Engineer: A lone tryptophan sits in a helix among the loops and strands of this site on bacterial dTDP-4-dehydrorhamnose reductase.

The target sequence is: MKVLVAGSKGMLAHDLIPIISKEHETTSLGVDELDITDKKNVFDVVGEIRPDLIVNCAAYSRVDEAEKDKEQAFLVNAYGVQQLALACQEYGCALCHISTDYVFDGKSTKPYQPFDLPCPVSAYGASKLAGETFVRSILNRYYLIRTSSLYGKNGTNFVYTILRLAEKEQALRVVQDQQMSPTWTVNLAQGILRLICTGNFGVYHLTDQTDGGINWYEFASQILKTKGSHKEIEPTTSQEFARPAKRPQYSVLDTSLFTLCSGYEPMPWQESLQHFIDMI

The starting 70-residue minibinder is: RTMEPVPERKVPTDDPNIEDELVYAKFTDDNGQTGRLYMLLKRSRNPKTGTIKPTFIIDGEPEDDSLDEV

Predicted complex (target, then binder):
Amino acid sequence: MKVLVAGSKGMLAHDLIPIISKEHETTSLGVDELDITDKKNVFDVVGEIRPDLIVNCAAYSRVDEAEKDKEQAFLVNAYGVQQLALACQEYGCALCHISTDYVFDGKSTKPYQPFDLPCPVSAYGASKLAGETFVRSILNRYYLIRTSSLYGKNGTNFVYTILRLAEKEQALRVVQDQQMSPTWTVNLAQGILRLICTGNFGVYHLTDQTDGGINWYEFASQILKTKGSHKEIEPTTSQEFARPAKRPQYSVLDTSLFTLCSGYEPMPWQESLQHFIDMI
Amino acid sequence: RTMEPVPERKVPTDDPNIEDELVYAKFTDDNGQTGRLYMLLKRSRNPKTGTIKPTFIIDGEPEDDSLDEV
């Protein structure tokens, strides 16, 4: 296939592009070449390239800042996604769009299914849901993939932060009252590669395998153990560190439909972490 | 891959033993792109001992300063 990757400078795109390029003719564009919020630019670029598939990695991802910058969050995550979907409809290409676990309210006690009703509790989550709604209402040929707690070699992430804080003299406490699944960008990128060849259009979840989720304290503990650090850490609660945006207290995503439709079995989170730490 | 915690603002309080501060870890990648992960630097005084044990509190969600991308 001929694949266009939008948002080429992001953490996922960095690992996704070389993986897809091994099997597909790939064009990758950053915001300087393809601004999804510019309708003319989107239609001109898509009309000239004529891809079979667009993978949209472009997003406004500043979760806390979105509470005071709602217009920009919706401009990128809703309007920009609408323009990509309209261009895909016009030029007859499929769309693979990356979404978030933050579309859910966090009140579940079981992993969220792709068919569970979204109910975001933050401006960021609401803006991403609006983008999902545009994709689903404009197109038939889409892959909508929700993921969570992404980390990779390029960009800012929790793994690098824990490793650097472990080198400092200050004590370290990590919140333990938020259940989630981490996602290694390479694991997500490999899953995307398997799914996009199937023609199994629809809504999917993909994260690392966690068997019901983990918390940030558990993830931090495993990061330090895997690195061989002797830094001691203590658990705490989100009440000790209240942030502007509400976070779902439980955002574990069920990935079984992804495996059923793609044949891709997500890597266990500890294995992903070992690979990541070995490569950095 | 340099990281130094950067002060953002002090946490408002009436308690003289609390000097907590919102900070962020700032990263610069090989391409000069930056990101931040907010955390709390707790510098509160132990009222029994009078000591301050500086402590970082973190909950995992980064914000990227430089890119409009995942």

Analyst: Every structure here is predicted, and every binding outcome is inferred from those structures, not measured.

Engineer: In the binder's tail, E69 rests against target G7 and K9 and hydrogen-bonds to the K9 backbone. What does E69A do?

Analyst: Predicted binding is about the same, so the start remains the running best. Alanine only grazes target C57, A59 and S61, which suggests the glutamate's contacts are dispensable.

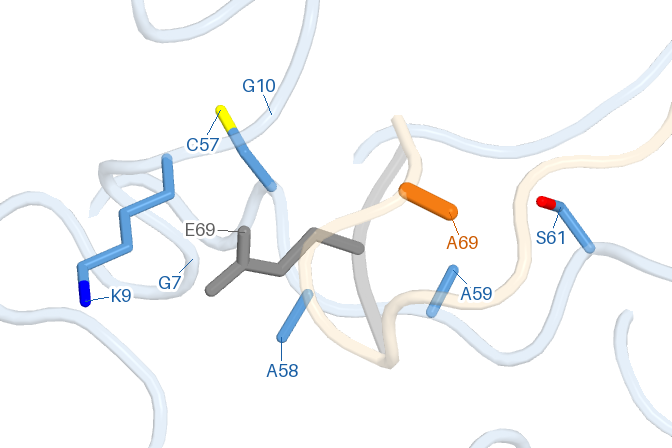
E69A near target G7, K9 and A59, with the old side chain gray, the new one orange and target residues blue. Each close-up shows one of several predicted models, with close polar atoms joined by dashes; some don't hold up in repeat predictions, and the text doesn't count them.

Engineer: Binder L40, on strand 3, lies against target F241, while loop residue G60 brushes target F158 and W216. How do L40V and G60R fare together?

Analyst: Computed binding goes down sharply, and the mutant has no reliable placement. Valine may fall short of F241, or arginine may crowd the loop, but the pair cannot separate these effects.

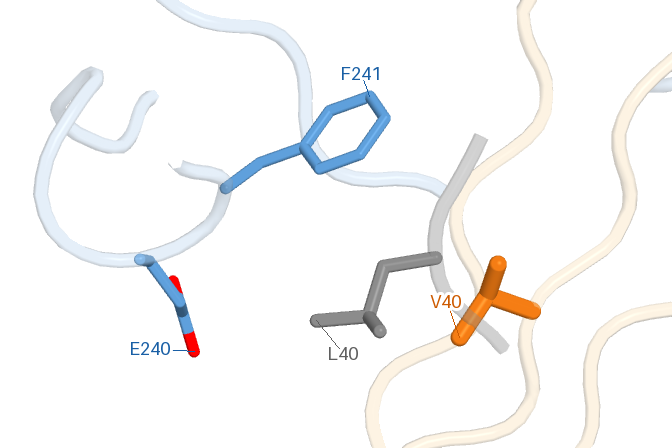
L40V beside target E240 and F241, with the mutant laid onto the earlier design's pose.

Engineer: And L40F alone, replacing the leucine that meets target F241?

Analyst: That is computed to be unfavorable. The pose is too uncertain for reading contacts, though a rigid ring may fit poorly where leucine sits.

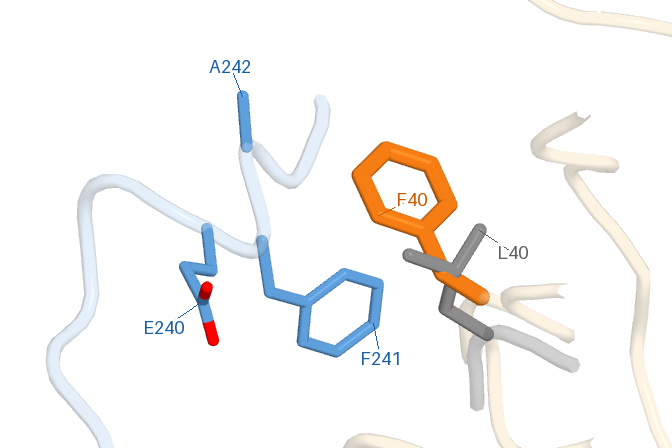
L40F beside target E240, F241 and A242.

Engineer: What about G60F alone, at the glycine skimming target F158 and W216?

Analyst: Predicted binding is much weaker, again without a dependable pose. Both mutants with a bulky residue here fare badly, so the loop probably needs glycine's small size or backbone freedom.

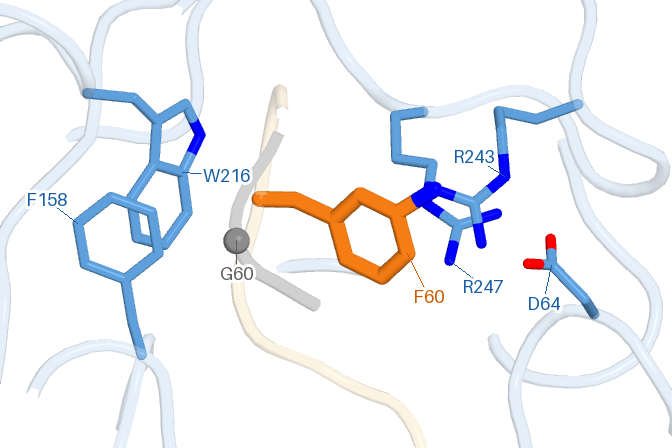
G60F among target F158, W216 and R243.

Engineer: Binder R1 leans on target Y160, close to the positive charge of target R164. What happens with R1V?

Analyst: The modelled interaction gets much stronger, and this becomes the running best. Valine keeps the Y160 contact, and its backbone hydrogen-bonds to R164. Removing repulsion between the arginines is the likely benefit.

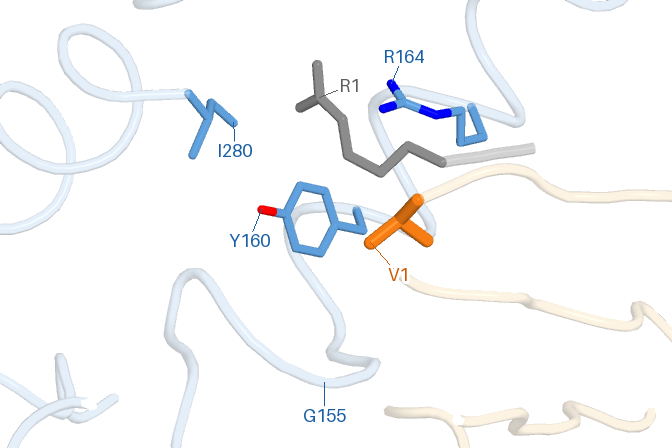
R1V next to target Y160 and R164.

Engineer: Binder D64, in a loop, lightly touches target R62 and T156. How does D64N compare?

Analyst: Computed binding goes up, so D64N is carried forward. Asparagine hydrogen-bonds to target T156, including its backbone, and binder L67 gains backbone pairing with target Y60. An amide can donate hydrogen bonds where a carboxylate cannot, which may explain the gain.

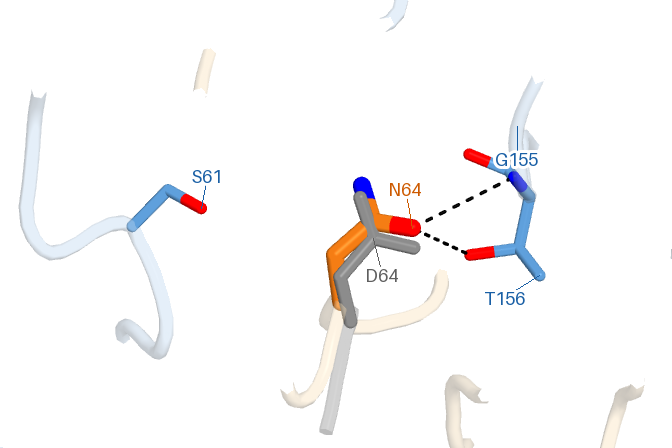
D64N near target S61, G155 and T156.

Engineer: The binder's terminal V70 nestles against target C57 and A59, with backbone bonds to M11, L12 and C57. What of V70I?

Analyst: Predicted binding is essentially unchanged, and valine stays. Isoleucine keeps those bonds and trades target A59 for I98, so either branched residue seems to fit. Binder N64 loses its bonds to target T156 here, a reason not to overrate them.

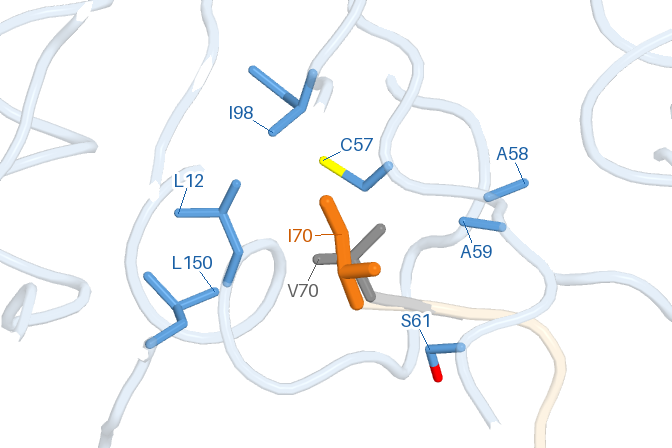
V70I among target L12, C57, A59 and I98.

Engineer: Binder P62 sits against target T156 and N157, and binder S66 just reaches target A59. What do P62H and S66F do?

Analyst: They are computed to be strongly unfavorable. The pose shifts, with histidine only skimming target residues such as T156 and W216, and phenylalanine grazing target K9. Losing proline's rigidity could unsettle the loop, but so could the added bulk at 66.

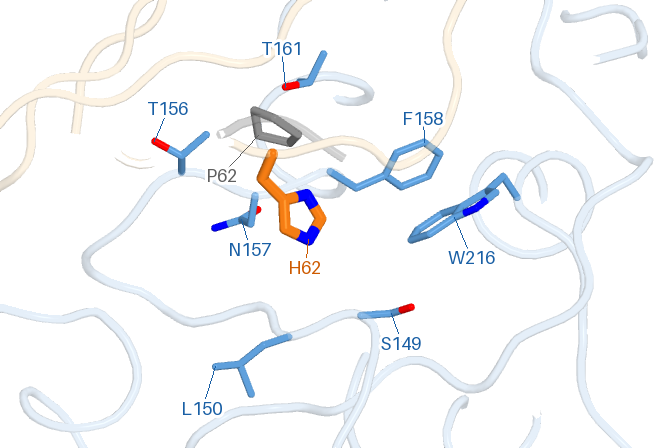
P62H near target T156, N157 and W216.

Engineer: Binder P54, on strand 4, pairs with the backbone of target A171. Binder E61 lies against target F158 and W216, its backbone bonded to R243. How about P54N with E61L?

Analyst: The modelled interaction gets weaker. Asparagine keeps the pairing and adds target Q170, while leucine sits by target Y102 and R247 instead. Binder D59 also loses its bonds to target Q178 and R243. A rearranged loop may be the cost, though neither substitution is isolated.

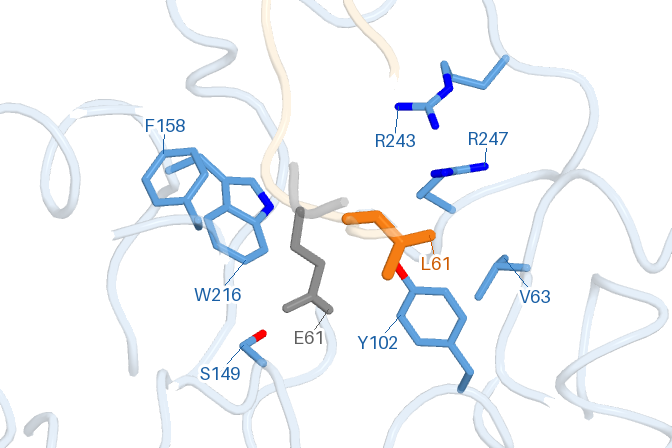
E61L among target Y102, F158, W216 and R247.

Engineer: Binder I57, on strand 4, contacts target R173, E240 and F241, and binder N64 bonds to target T156. What follows from I57M with N64D?

Analyst: Computed binding goes down steeply. Methionine exchanges target F241 for T236, aspartate leaves T156 for a backbone bond to target S61, and binder K42 loses its salt bridge to target E240. Undoing D64N probably contributes, and methionine's share is unclear.

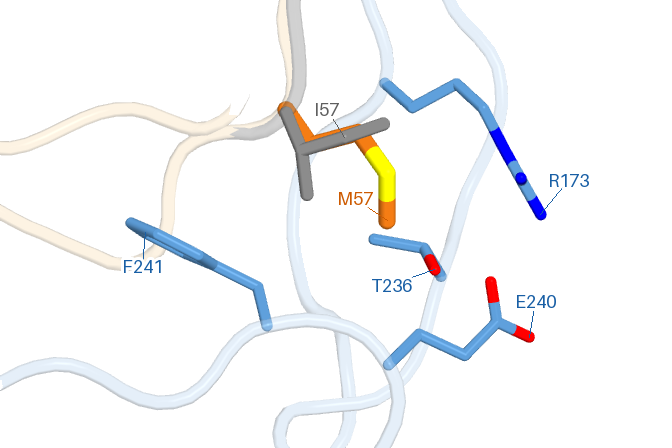
I57M beside target R173, T236, E240 and F241.

Engineer: Binder F27, on strand 2, touches target T156 and T161, while K42, on strand 3, makes that bridge to target E240. What about F27L with K42R?

Analyst: Predicted binding is stronger, and both join the running best. Leucine touches the same threonines, and arginine keeps the bridge despite approaching target R173. Binder D29 gains a bond to the target G155 backbone. The contacts don't clearly explain the gain or assign it to either substitution.

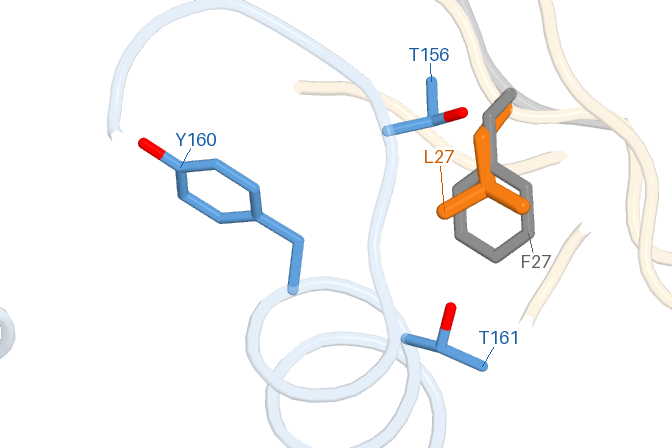
F27L against target T156, Y160 and T161.

Engineer: On strand 3, binder M39 rests on target L165. How does M39D fare?

Analyst: It is computed to be highly unfavorable, with no trustworthy pose. A charge against leucine would presumably shed water without gaining a partner.

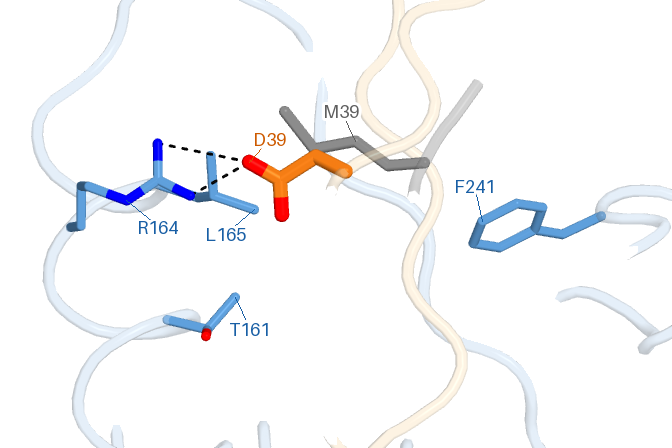
M39D near target T161, R164 and L165.

Engineer: Binder E63 lies along target R62, V63 and D64 and forms salt bridges with R243 and R247. Binder L67 pairs with the target A59 backbone. What do E63D and L67D change?

Analyst: Computed binding holds about level, and neither is kept. Binder D63 retains the bridges, while D67 only brushes target A58 and A59. The shorter acid seems able to do the same job at 63.

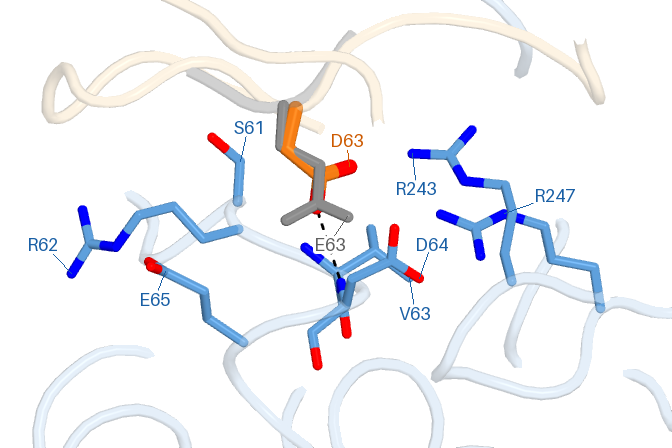
E63D among target R62, V63, R243 and R247.

Engineer: Binder F56, on strand 4, covers target L165 and Q170 and pairs with the backbone of A171 and R173. And F56D?

Analyst: The modelled interaction gets far weaker. Aspartate keeps those neighbors and the pairing, and even gains a salt bridge to target K168. That apparently cannot replace a large nonpolar surface over L165.

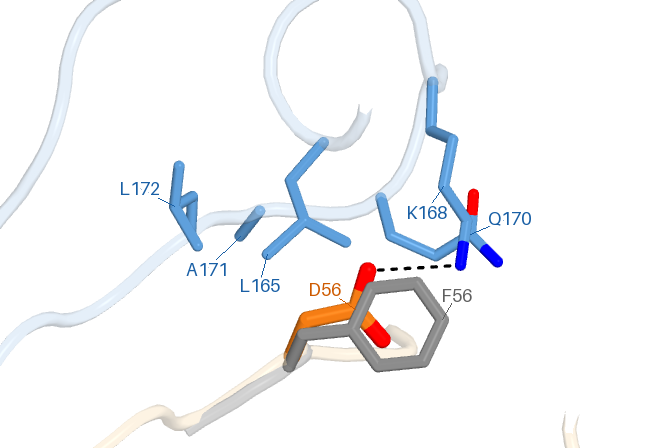
F56D beside target L165, K168 and Q170.

Engineer: Binder I58 tucks against target L165, L172 and V174, pairing with the R173 and V175 backbone. Binder D68 contacts target G7, K9, G30 and V31, with hydrogen bonds to G10 and V31. What happens with I58Y and D68Y?

Analyst: Predicted binding is far weaker. Binder Y58 keeps its pairing but now meets target F158, T161, I162 and L165, while Y68 exchanges the aspartate's network for contact with target A58. Crowding at 58, lost tail anchoring, or both could be responsible.

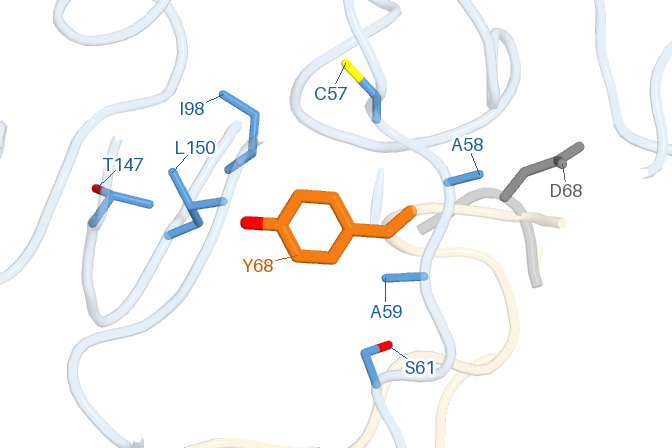
D68Y near target C57, A58 and A59.

Engineer: Binder Q33, on strand 3, hydrogen-bonds to the target K9 backbone. What does Q33K do?

Analyst: The modelled interaction hardly changes, so glutamine stays. Lysine makes the same bond, suggesting that either donor serves.

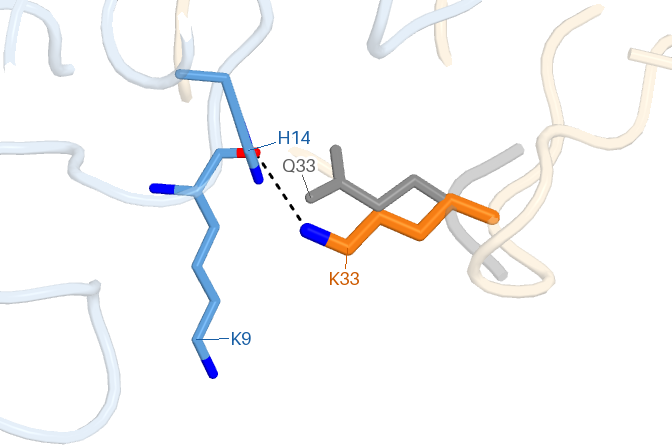
Q33K near target K9 and H14.

Engineer: Binder N31, in a loop, grazes target H14 and N154, and L37, on strand 3, grazes target T161 and R243. How about N31Y with L37K?

Analyst: Computed binding goes down. Tyrosine settles against N154, and lysine against T161, close to R243. Repulsion from that arginine is plausible, but the tyrosine may also contribute.

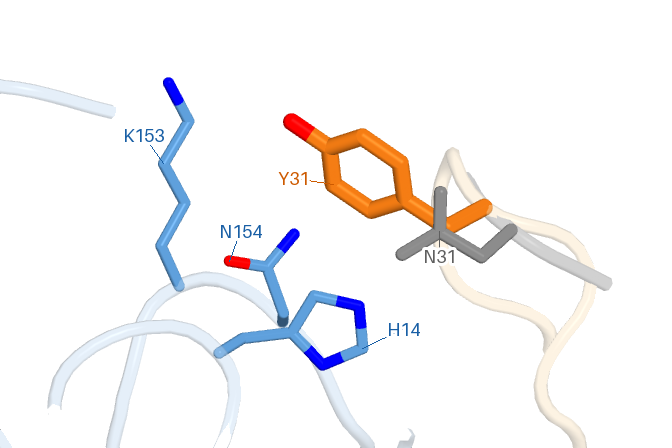
N31Y near target H14, K153 and N154.

Engineer: Which design comes out best overall?

Analyst: The one carrying R1V, F27L, K42R and D64N, whose predicted binding is much stronger than the start's, with a confidently modelled interface.

Its sequence is: VTMEPVPERKVPTDDPNIEDELVYAKLTDDNGQTGRLYMLLRRSRNPKTGTIKPTFIIDGEPENDSLDEV

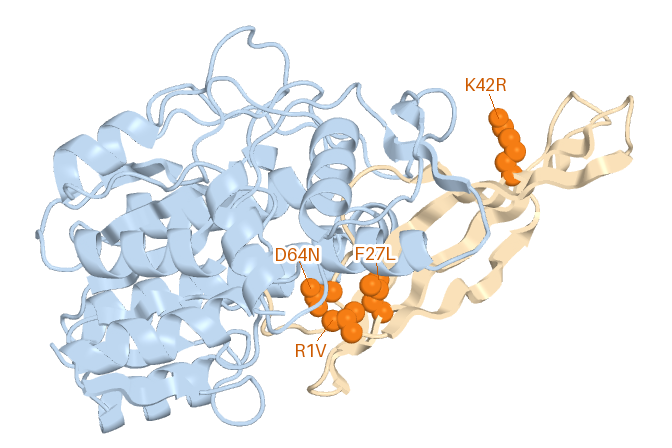
The final complex, with the target pale blue, the binder pale orange and the side chains that differ from the start as orange spheres.

Engineer: So what does this target want from a binder?

Analyst: The predictions favor a strand, binder residues 54 to 58, paired with the target backbone from A171 to V175. Nonpolar side chains surround target L165, supplied by binder M39, F56 and I58, and binder L40 meets target F241. They also favor an uncharged residue such as valine at binder position 1, and the combination of L27 with R42, which bridges to target E240.

In the binder's loop, the favored pattern is glycine at 60, an acid at 63 facing target R243 and R247, and asparagine at 64. Binder E61, P62 and D68 look worth keeping, though the evidence for them, as for I57 and I58, comes only from paired substitutions. Binder positions 33, 69 and 70 tolerate the changes tried. The predictions argue against acids beside target L165, positive charge near target R164 and possibly R243, phenylalanine at binder position 40, and bulk at 60.